Biochemist: The target is alkylmercury lyase from Actinomycetes: MTSTHANHAVTELTRPGGPLDLGHDQARLVTRMLRLLAGEGQPVTHDHALDTITELGIDRARADALLDTWTERDDDGLIVGLGVTYNPTPHEMTIDGVRMWAWYAMDTLIFTHILDKPIAIASTTPGSGDVVTLHASPTGITHLQPVGAVATQRVPGSDQVDLSSTTAIWGTFCHHNLFFPNQAQAEQWAADRDDIAILSMPDAFTAARDMAAALLRYEPEGTR

The starting design is a 64-residue minibinder: MSEQEERLKEAAKKAKDFGQLIRVLHEFHVLIEEYKKENPDVSFEEVREIFDLFDRIMAEFLNR

Here is the predicted structure of the unmutated complex.
Amino acid sequence: MTSTHANHAVTELTRPGGPLDLGHDQARLVTRMLRLLAGEGQPVTHDHALDTITELGIDRARADALLDTWTERDDDGLIVGLGVTYNPTPHEMTIDGVRMWAWYAMDTLIFTHILDKPIAIASTTPGSGDVVTLHASPTGITHLQPVGAVATQRVPGSDQVDLSSTTAIWGTFCHHNLFFPNQAQAEQWAADRDDIAILSMPDAFTAARDMAAALLRYEPEGTR
Amino acid sequence: MSEQEERLKEAAKKAKDFGQLIRVLHEFHVLIEEYKKENPDVSFEEVREIFDLFDRIMAEFLNR
Repeated sequence: MTSTHANHAVTELTRPGGPLDLGHDQARLVTRMLRLLAGEGQPVTHDHALDTITELGIDRARADALLDTWTERDDDGLIVGLGVTYNPTPHEMTIDGVRMWAWYAMDTLIFTHILDKPIAIASTTPGSGDVVTLHASPTGITHLQPVGAVATQRVPGSDQVDLSSTTAIWGTFCHHNLFFPNQAQAEQWAADRDDIAILSMPDAFTAARDMAAALLRYEPEGTR
Repeated sequence: MSEQEERLKEAAKKAKDFGQLIRVLHEFHVLIEEYKKENPDVSFEEVREIFDLFDRIMAEFLNR
């Protein structure tokens, strides 16, 4: 699948009311939690997160339940992550001099838009252990190493997975969103799968921007 | 890999909404890193097969 087809598919999936549109409360909760976790530079308490989320106008009992089910916790009950995490993954980020991690490679490109901050990225390729490094900001990417690095993105076919379900889309979409040091490794990873696209890093950045826009859709002006 | 497979199946059974799914995807990430630590000679193809296994497990539980 070509980068142009993959970018078009992401645009269609992220449209208002589309499969990747989480809806008003959930999108605002995710965005606020990303900003809280990254801004604190460390895990946060449930009560701190709950107070922060209820400022959005989300019912406290509902916010409590969503946080309880959606977040990664440590043994002390601290919220360690939601997309951004303080448990190490292959996808390391440095933001304002603080080290944290993302659950998936593509998340690192999404988060620069959500946080409105530059991110230094070091993403370890599955299997080979090669590391792709770059800097991302809301305006683009720089310092890509190796220069031939590419991304993969799964774009589910219309006849294999129920694309009308947000859960099914996210469940099949995210874990093949990876960085590879070159086209050849990405092709080996994609093999003969027609639902895995290989994108240039500029095109992956475009896809990530569209996904970030879907999450930011419900933000009031001037709160980003 | 059978221990990791069972953990993935149990997590997938619990993935009933978006938030639970996101946690399952993170647990998959943790399991891959644990597997690589226990099997430092794991091949590129073996890692890809684990991702394919996860795809099948998730498809089974998400499409029901």

How does it sit?

Structural biologist: Its second and third helices lie against the target. Helix 2 meets target residues around Trp70, Pro90 and Trp103, while helix 3 runs past Pro126, His175 and Trp189. None of these binders has been made or assayed, so structures and outcomes alike are predictions. Each trial edits the reference, meaning the best design so far.

Biochemist: For binding, is p.Asn63Arg an upgrade or a downgrade?

Structural biologist: Neither; a predicted sideways move. Binder Asn63 only grazes target Gln160, Val161 and Asp162, and arginine finds no lasting partner. A salt bridge appears elsewhere, between binder Arg48 and target Asp192, without evident benefit. The reference stays.

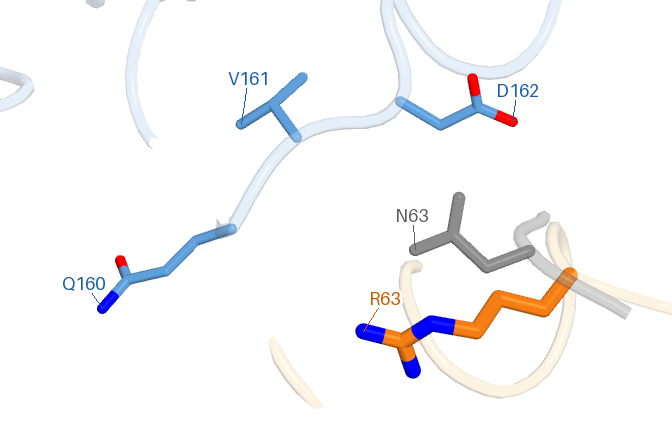
The p.Asn63Arg edit, with the old side chain gray, the new one orange, and target Gln160, Val161 and Asp162 blue. Here and below, any dashes link polar atoms that lie close in one sampled model; the description keeps to bonds found in a majority of the models.

Biochemist: Where does p.Leu21Lys stand relative to the reference?

Structural biologist: Level with it in predicted binding, so it is not kept. Binder Leu21 rests against target Thr167 and Gly171, whereas lysine makes no stable contact. Binder Phe18 gains contacts while His26 loses its hold on target Trp103, so the changes may offset one another.

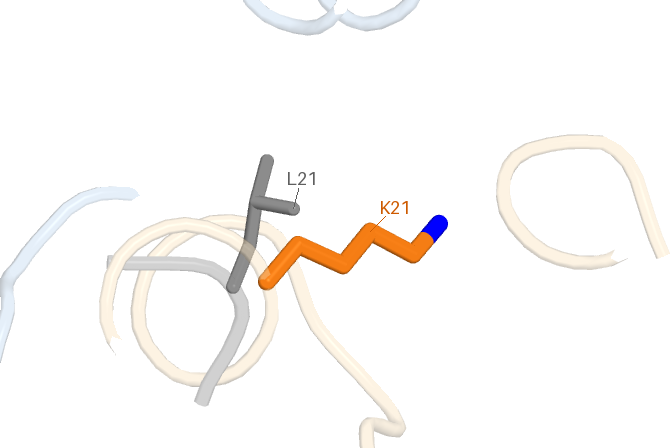
The p.Leu21Lys edit, with the old binder laid onto the new pose and no target residue near enough to draw.

Biochemist: What's your estimate for p.Ile22Phe, p.His29Leu, p.Lys36Leu and p.Phe51Tyr together?

Structural biologist: They greatly weaken binding, by this prediction, and are dropped. In the reference, binder Ile22 meets target Trp103, and binder Phe51 nestles among target Pro126, His175, His176 and Trp189. Binder His29 and Lys36 make little or no contact. The variant cannot be placed reliably. Larger side chains might crowd the interface, but no single edit can be blamed.

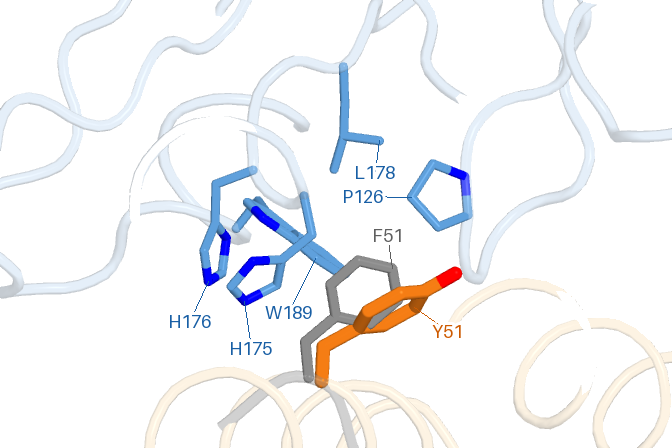
The p.Phe51Tyr edit, laid onto the earlier pose, with target Pro126, His175, His176 and Trp189.

Biochemist: What's p.Asp55Leu likely to do to binding?

Structural biologist: Likely diminish it sharply, the prediction says. Binder Asp55 forms salt bridges with target Arg154 and Arg193 and hydrogen bonds with His175 and His176. Leucine's side chain can do neither, and no dependable pose emerges. This polar, positively charged patch appears to need the carboxylate, so aspartate stays.

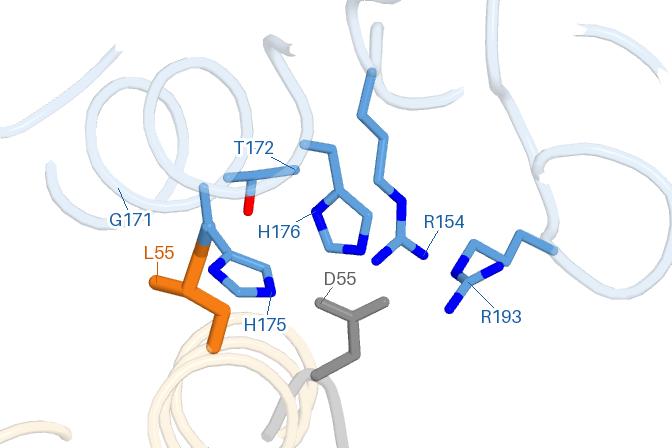
The p.Asp55Leu edit beside target Arg154, His175, His176 and Arg193.

Biochemist: Tell me whether p.Arg48Ile affects binding.

Structural biologist: It seems to: predicted binding weakens, and arginine stays. Binder Arg48 lies against target Trp189 and hydrogen-bonds to its backbone. Isoleucine removes a like charge near target Arg193, but leaves the binder's placement uncertain. Arginine's reach and polar tip may outweigh that repulsion.

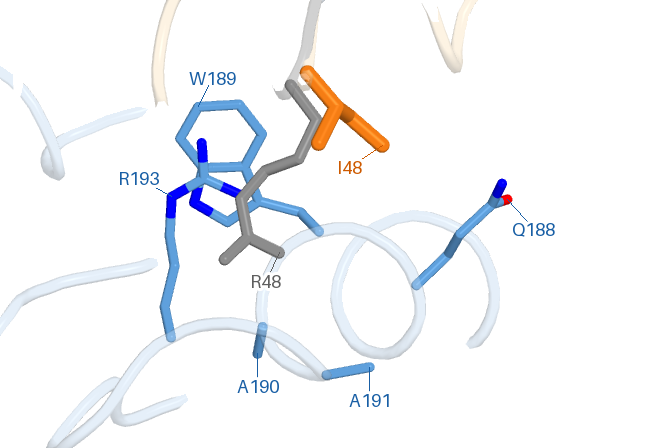
The p.Arg48Ile edit near target Trp189, Ala191 and Arg193.

Biochemist: Is p.Glu33Leu an upgrade or a downgrade?

Structural biologist: A large predicted upgrade, and the new reference. Binder Glu33 touches target Pro90, whereas leucine settles against target Gly127 as the pose shifts. Binder Phe18 gains a backbone hydrogen bond with target Thr69 and packing against Trp103, though some other helix 2 contacts go. A nonpolar side chain is plausibly easier to bury against this loop than a charge, which must shed water.

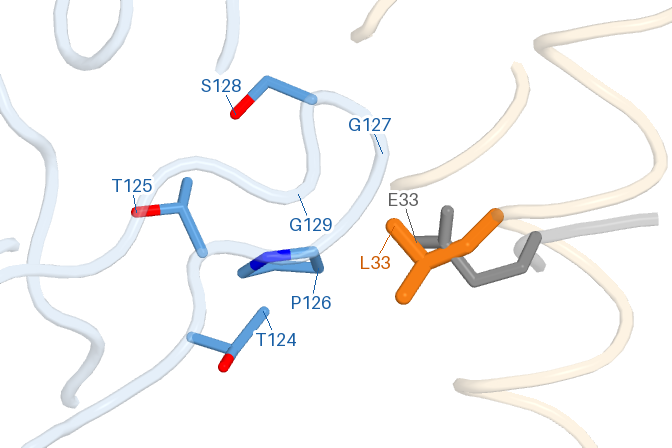
The p.Glu33Leu edit, with the old binder laid onto the new pose, beside target Thr124 through Gly129.

Biochemist: Where does the combination of p.Asp17Asn, p.His29Phe, p.Ser43Thr and p.Glu45Lys stand?

Structural biologist: Ahead of the reference, as modelled, and all four carry forward. Binder Asp17 only skims the target, while asparagine hydrogen-bonds to the backbone of target Asp68 and Thr71. Phe29 keeps the histidine's contacts with target Pro90 and Pro126 and adds Thr124 and Thr125. Lys45 turns a like-charge approach to target Asp192 into a salt bridge. Binder position 43 has no stable partner either way. This trial alone cannot divide the credit.

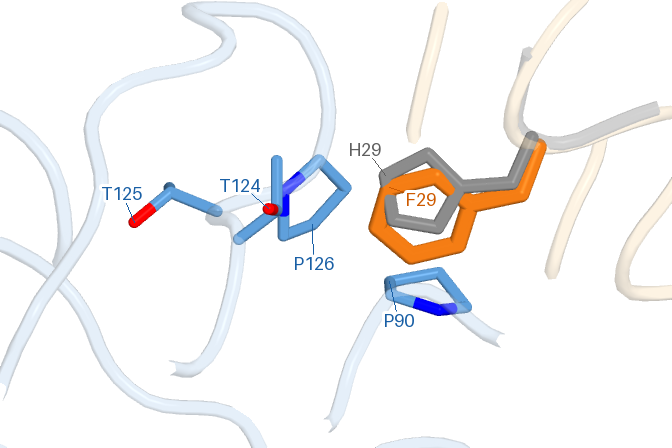
The p.His29Phe edit with target Pro90, Thr124, Thr125 and Pro126.

Biochemist: Do p.Ile22Val, p.Phe29Met, p.Leu33Ile and p.Phe51Leu together strengthen, weaken or preserve binding?

Structural biologist: They weaken it, by the computed estimate, so the reference holds. Binder Val22 keeps target Trp103 but loses Tyr104, and Met29 retains only target Pro126. Binder Ile33 trades target Gly127 for Pro126, while Leu51 gives up target Pro126 and Leu178 and gains His176. Smaller or nonaromatic side chains may cover this surface less well, though their effects are not separated.

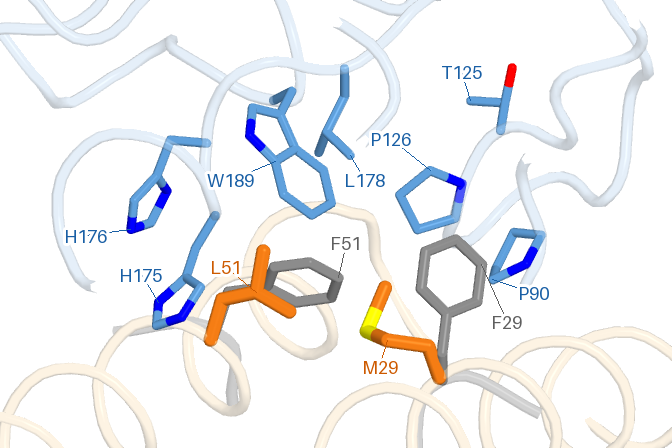
The p.Phe51Leu and p.Phe29Met edits with target Pro90, Pro126, His175 and Trp189.

Biochemist: What's p.Leu62Asn likely to do?

Structural biologist: Likely nothing to predicted binding, and it is not kept. Binder Leu62 lies against target Thr167 and Ala168, and asparagine retains only Ala168. With small gains and losses elsewhere, a hydrophobic residue here looks dispensable.

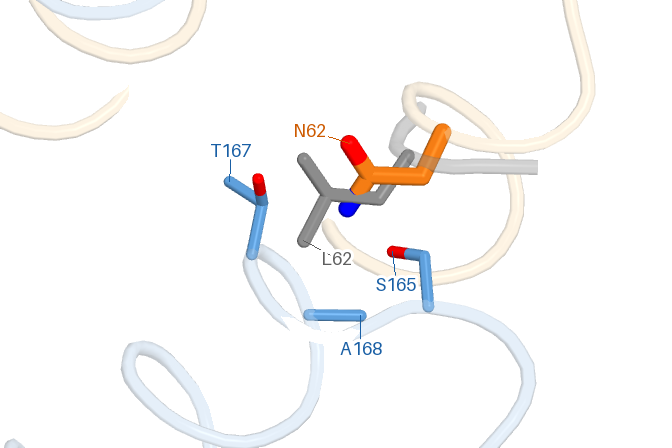
The p.Leu62Asn edit near target Ser165, Thr167 and Ala168.

Biochemist: Tell me whether the reversal p.Lys45Glu affects binding.

Structural biologist: It doesn't appear to in the prediction. The salt bridge to target Asp192 disappears, and glutamate finds no regular partner. That suggests binder Lys45 is not the main source of the earlier four-edit gain, although it stays in the reference.

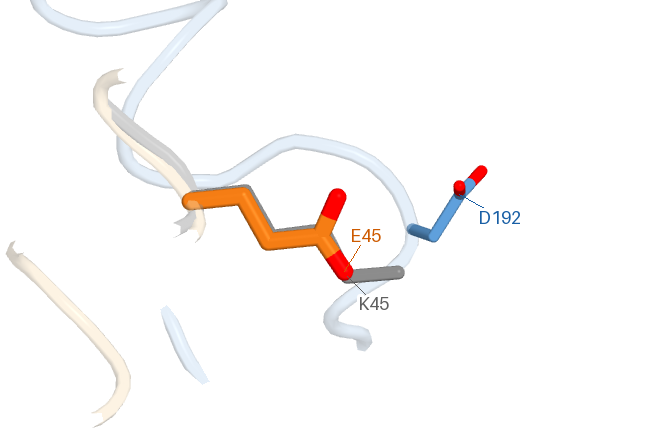
The p.Lys45Glu edit beside target Asp192.

Biochemist: Is p.Leu62Lys an upgrade or a downgrade?

Structural biologist: Neither; it is modelled as a sideways move, and leucine stays. Lysine exchanges packing against target Thr167 and Ala168 for a salt bridge with Asp162, a hydrogen bond to Ser164 and contact with Ser165. New polar bonds need not help, perhaps because they replace similar bonds to water.

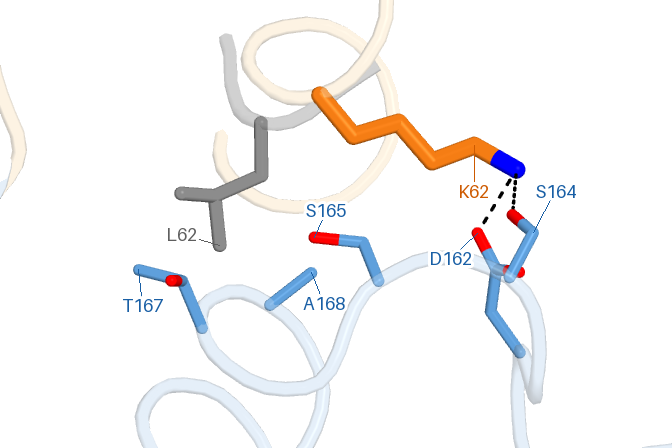
The p.Leu62Lys edit with target Asp162, Ser164, Ser165, Thr167 and Ala168.

Biochemist: Where does p.Arg48Gln stand?

Structural biologist: Behind the reference in predicted binding, so it is dropped. Binder Arg48 now hydrogen-bonds to the backbone of target Trp189 and Ala191. Glutamine keeps the Trp189 bond and adds one to target Arg193, but loses Ala191. As with isoleucine, removing the charge does not pay, which suggests arginine's long reach to the backbone matters more.

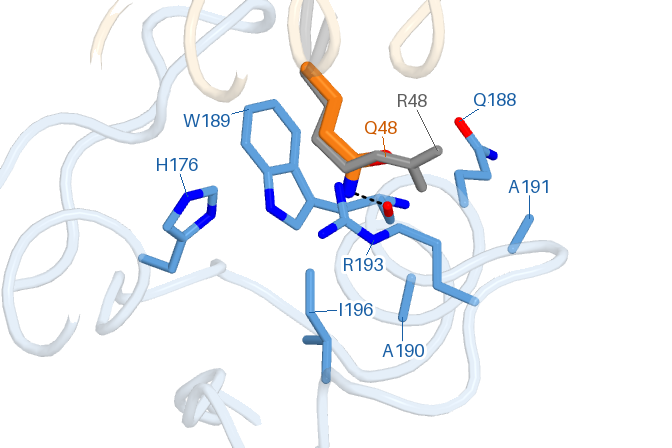
The p.Arg48Gln edit with target Trp189, Ala191 and Arg193.

Biochemist: What's your estimate: does p.Leu25Tyr strengthen, weaken or preserve binding?

Structural biologist: Strengthens, by this prediction, and it becomes the reference. Binder Leu25 touches target His175, while tyrosine spans both His175 and Tyr104. Binder Phe29 also picks up target His91, amid other small rearrangements. The longer aromatic side chain probably fills the space between the target's rings better.

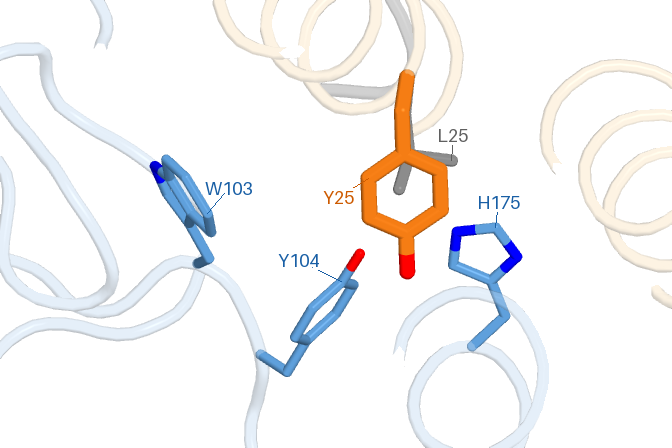
The p.Leu25Tyr edit with target Trp103, Tyr104 and His175.

Biochemist: What are p.Gly19Thr, p.Tyr25Ser, p.Phe51Lys and p.Asp55Thr likely to do together?

Structural biologist: They are expected to diminish binding greatly, and none is kept. Binder Thr19 gains contacts around target Thr71, but Ser25 loses target Tyr104 and only brushes His175. Binder Lys51 hydrogen-bonds to target His175 yet leaves Pro126. Thr55 keeps only target Thr172, losing the Arg154 salt bridge and the bonds to His175 and His176. That fits the earlier sensitivity of binder Asp55, though any of these edits could contribute.

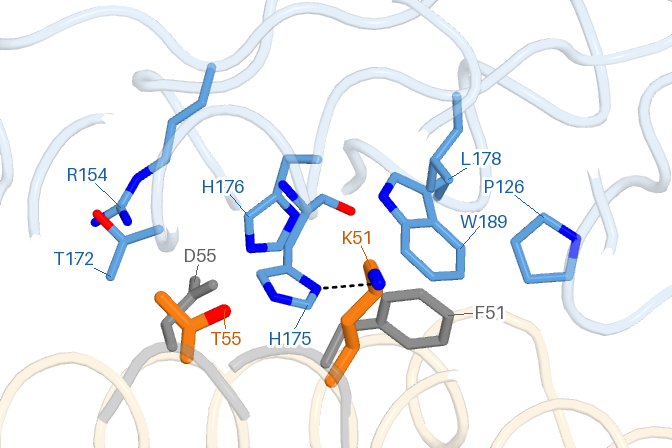
The p.Phe51Lys and p.Asp55Thr edits with target Pro126, Arg154, Thr172, His175 and Trp189.

Biochemist: Tell me whether combining p.Ile22Trp, p.Arg23Lys, p.Tyr25Met and p.Met58His affects binding.

Structural biologist: It seems to: modelled binding weakens severely, so the reference stands. There, binder Ile22 fits against target Glu72, Trp103 and Tyr104, and Arg23 pairs with target Glu72. Binder Tyr25 and Met58 both meet target His175. The variant has no trustworthy pose, so its contacts cannot explain the result. Both sets with an aromatic at binder position 22 fare badly, hinting at crowding without isolating it.

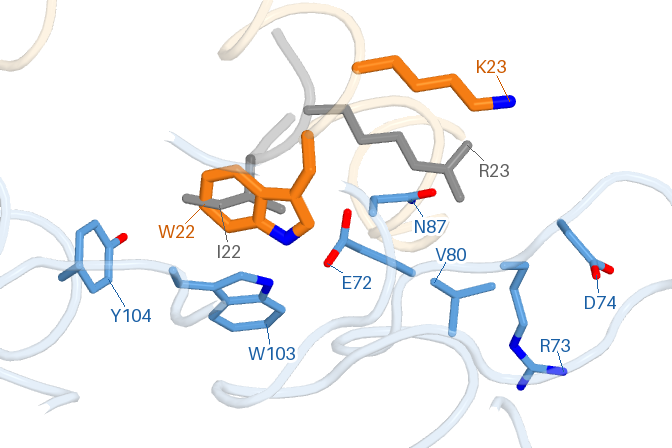
The p.Ile22Trp and p.Arg23Lys edits, laid onto the earlier pose, with target Glu72, Trp103 and Tyr104.

Biochemist: Is p.Met58Phe an upgrade or a downgrade?

Structural biologist: Neither, as computed, so methionine stays. Binder Met58 touches target Gly171 and His175, and phenylalanine keeps only His175. The ring seems tolerated but reaches no new partner.

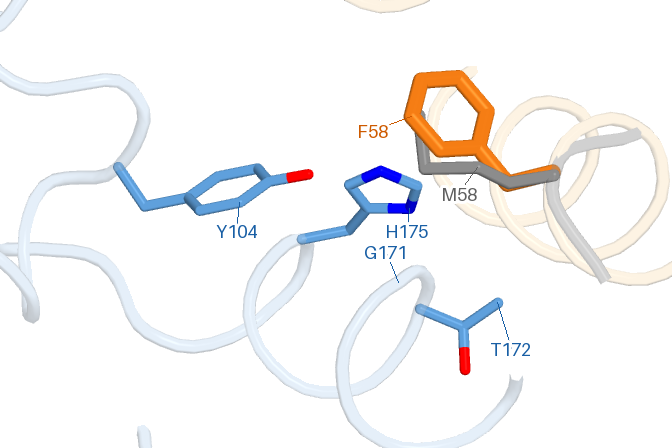
The p.Met58Phe edit with target Tyr104, Gly171, Thr172 and His175.

Biochemist: Where does p.Arg56Glu stand?

Structural biologist: Behind the reference in the prediction, and it is dropped. Neither side chain at binder position 56 makes sustained contact with the target. Elsewhere, binder Arg48 and Asp52 lose contact with target His176 while other hydrogen bonds appear. The contacts don't clearly explain the decline.

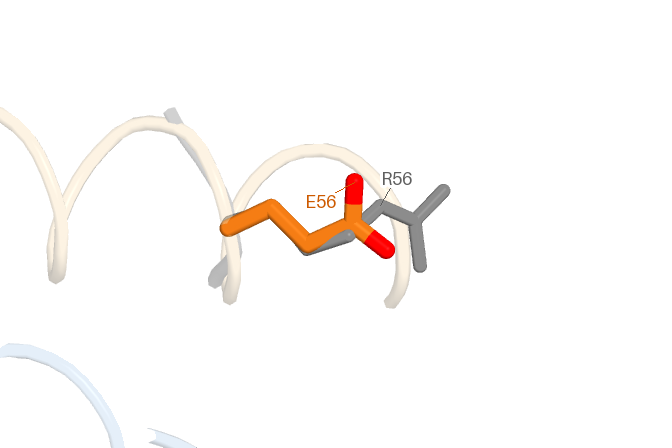
The p.Arg56Glu edit, with no target residue near enough to draw.

Biochemist: Which design is best overall?

Structural biologist: The one carrying p.Asp17Asn, p.Leu25Tyr, p.His29Phe, p.Glu33Leu, p.Ser43Thr and p.Glu45Lys. It is predicted to bind far better than the start, with a confidently modelled interface.

Its sequence is: MSEQEERLKEAAKKAKNFGQLIRVYHEFFVLILEYKKENPDVTFKEVREIFDLFDRIMAEFLNR

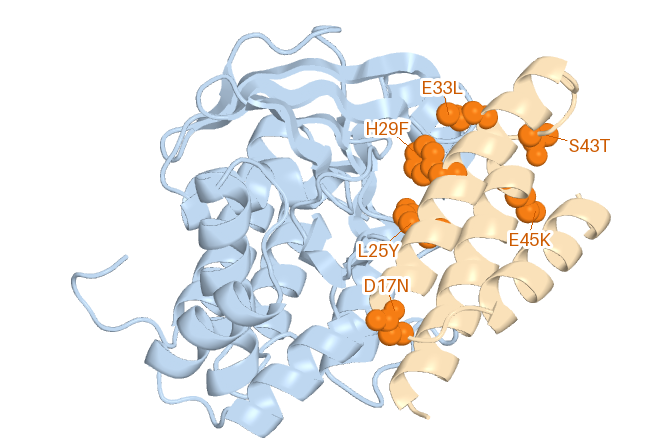
The whole final complex, with the target pale blue, the binder pale orange, and side chains that differ from the start as orange spheres.

Biochemist: So what does this target want from a binder?

Structural biologist: On helix 2, the predictions favor leucine at 33 against target Pro126 and Gly127, and tyrosine at 25 spanning target Tyr104 and His175. Single edits support both. Binder Phe29 against the target's proline-bearing loops, Asn17 at its backbone and a medium-sized Ile22 are supported only by grouped edits.

On helix 3, they favor aspartate at 55, facing target Arg154, His175 and His176, and arginine at 48, reaching the backbone around target Trp189. Binder Phe18, Phe44 and Phe51 supply aromatic packing across the two helices, though none is varied alone. Binder positions 21, 45, 58, 62 and 63 tolerate the single edits tried, and extra salt bridges there bring no clear gain.

The predictions argue against replacing binder Asp55 or Arg48, reversing the charge at 56 and, more tentatively, putting a bulky ring at 22 or trimming the aromatics at 25, 29 and 51.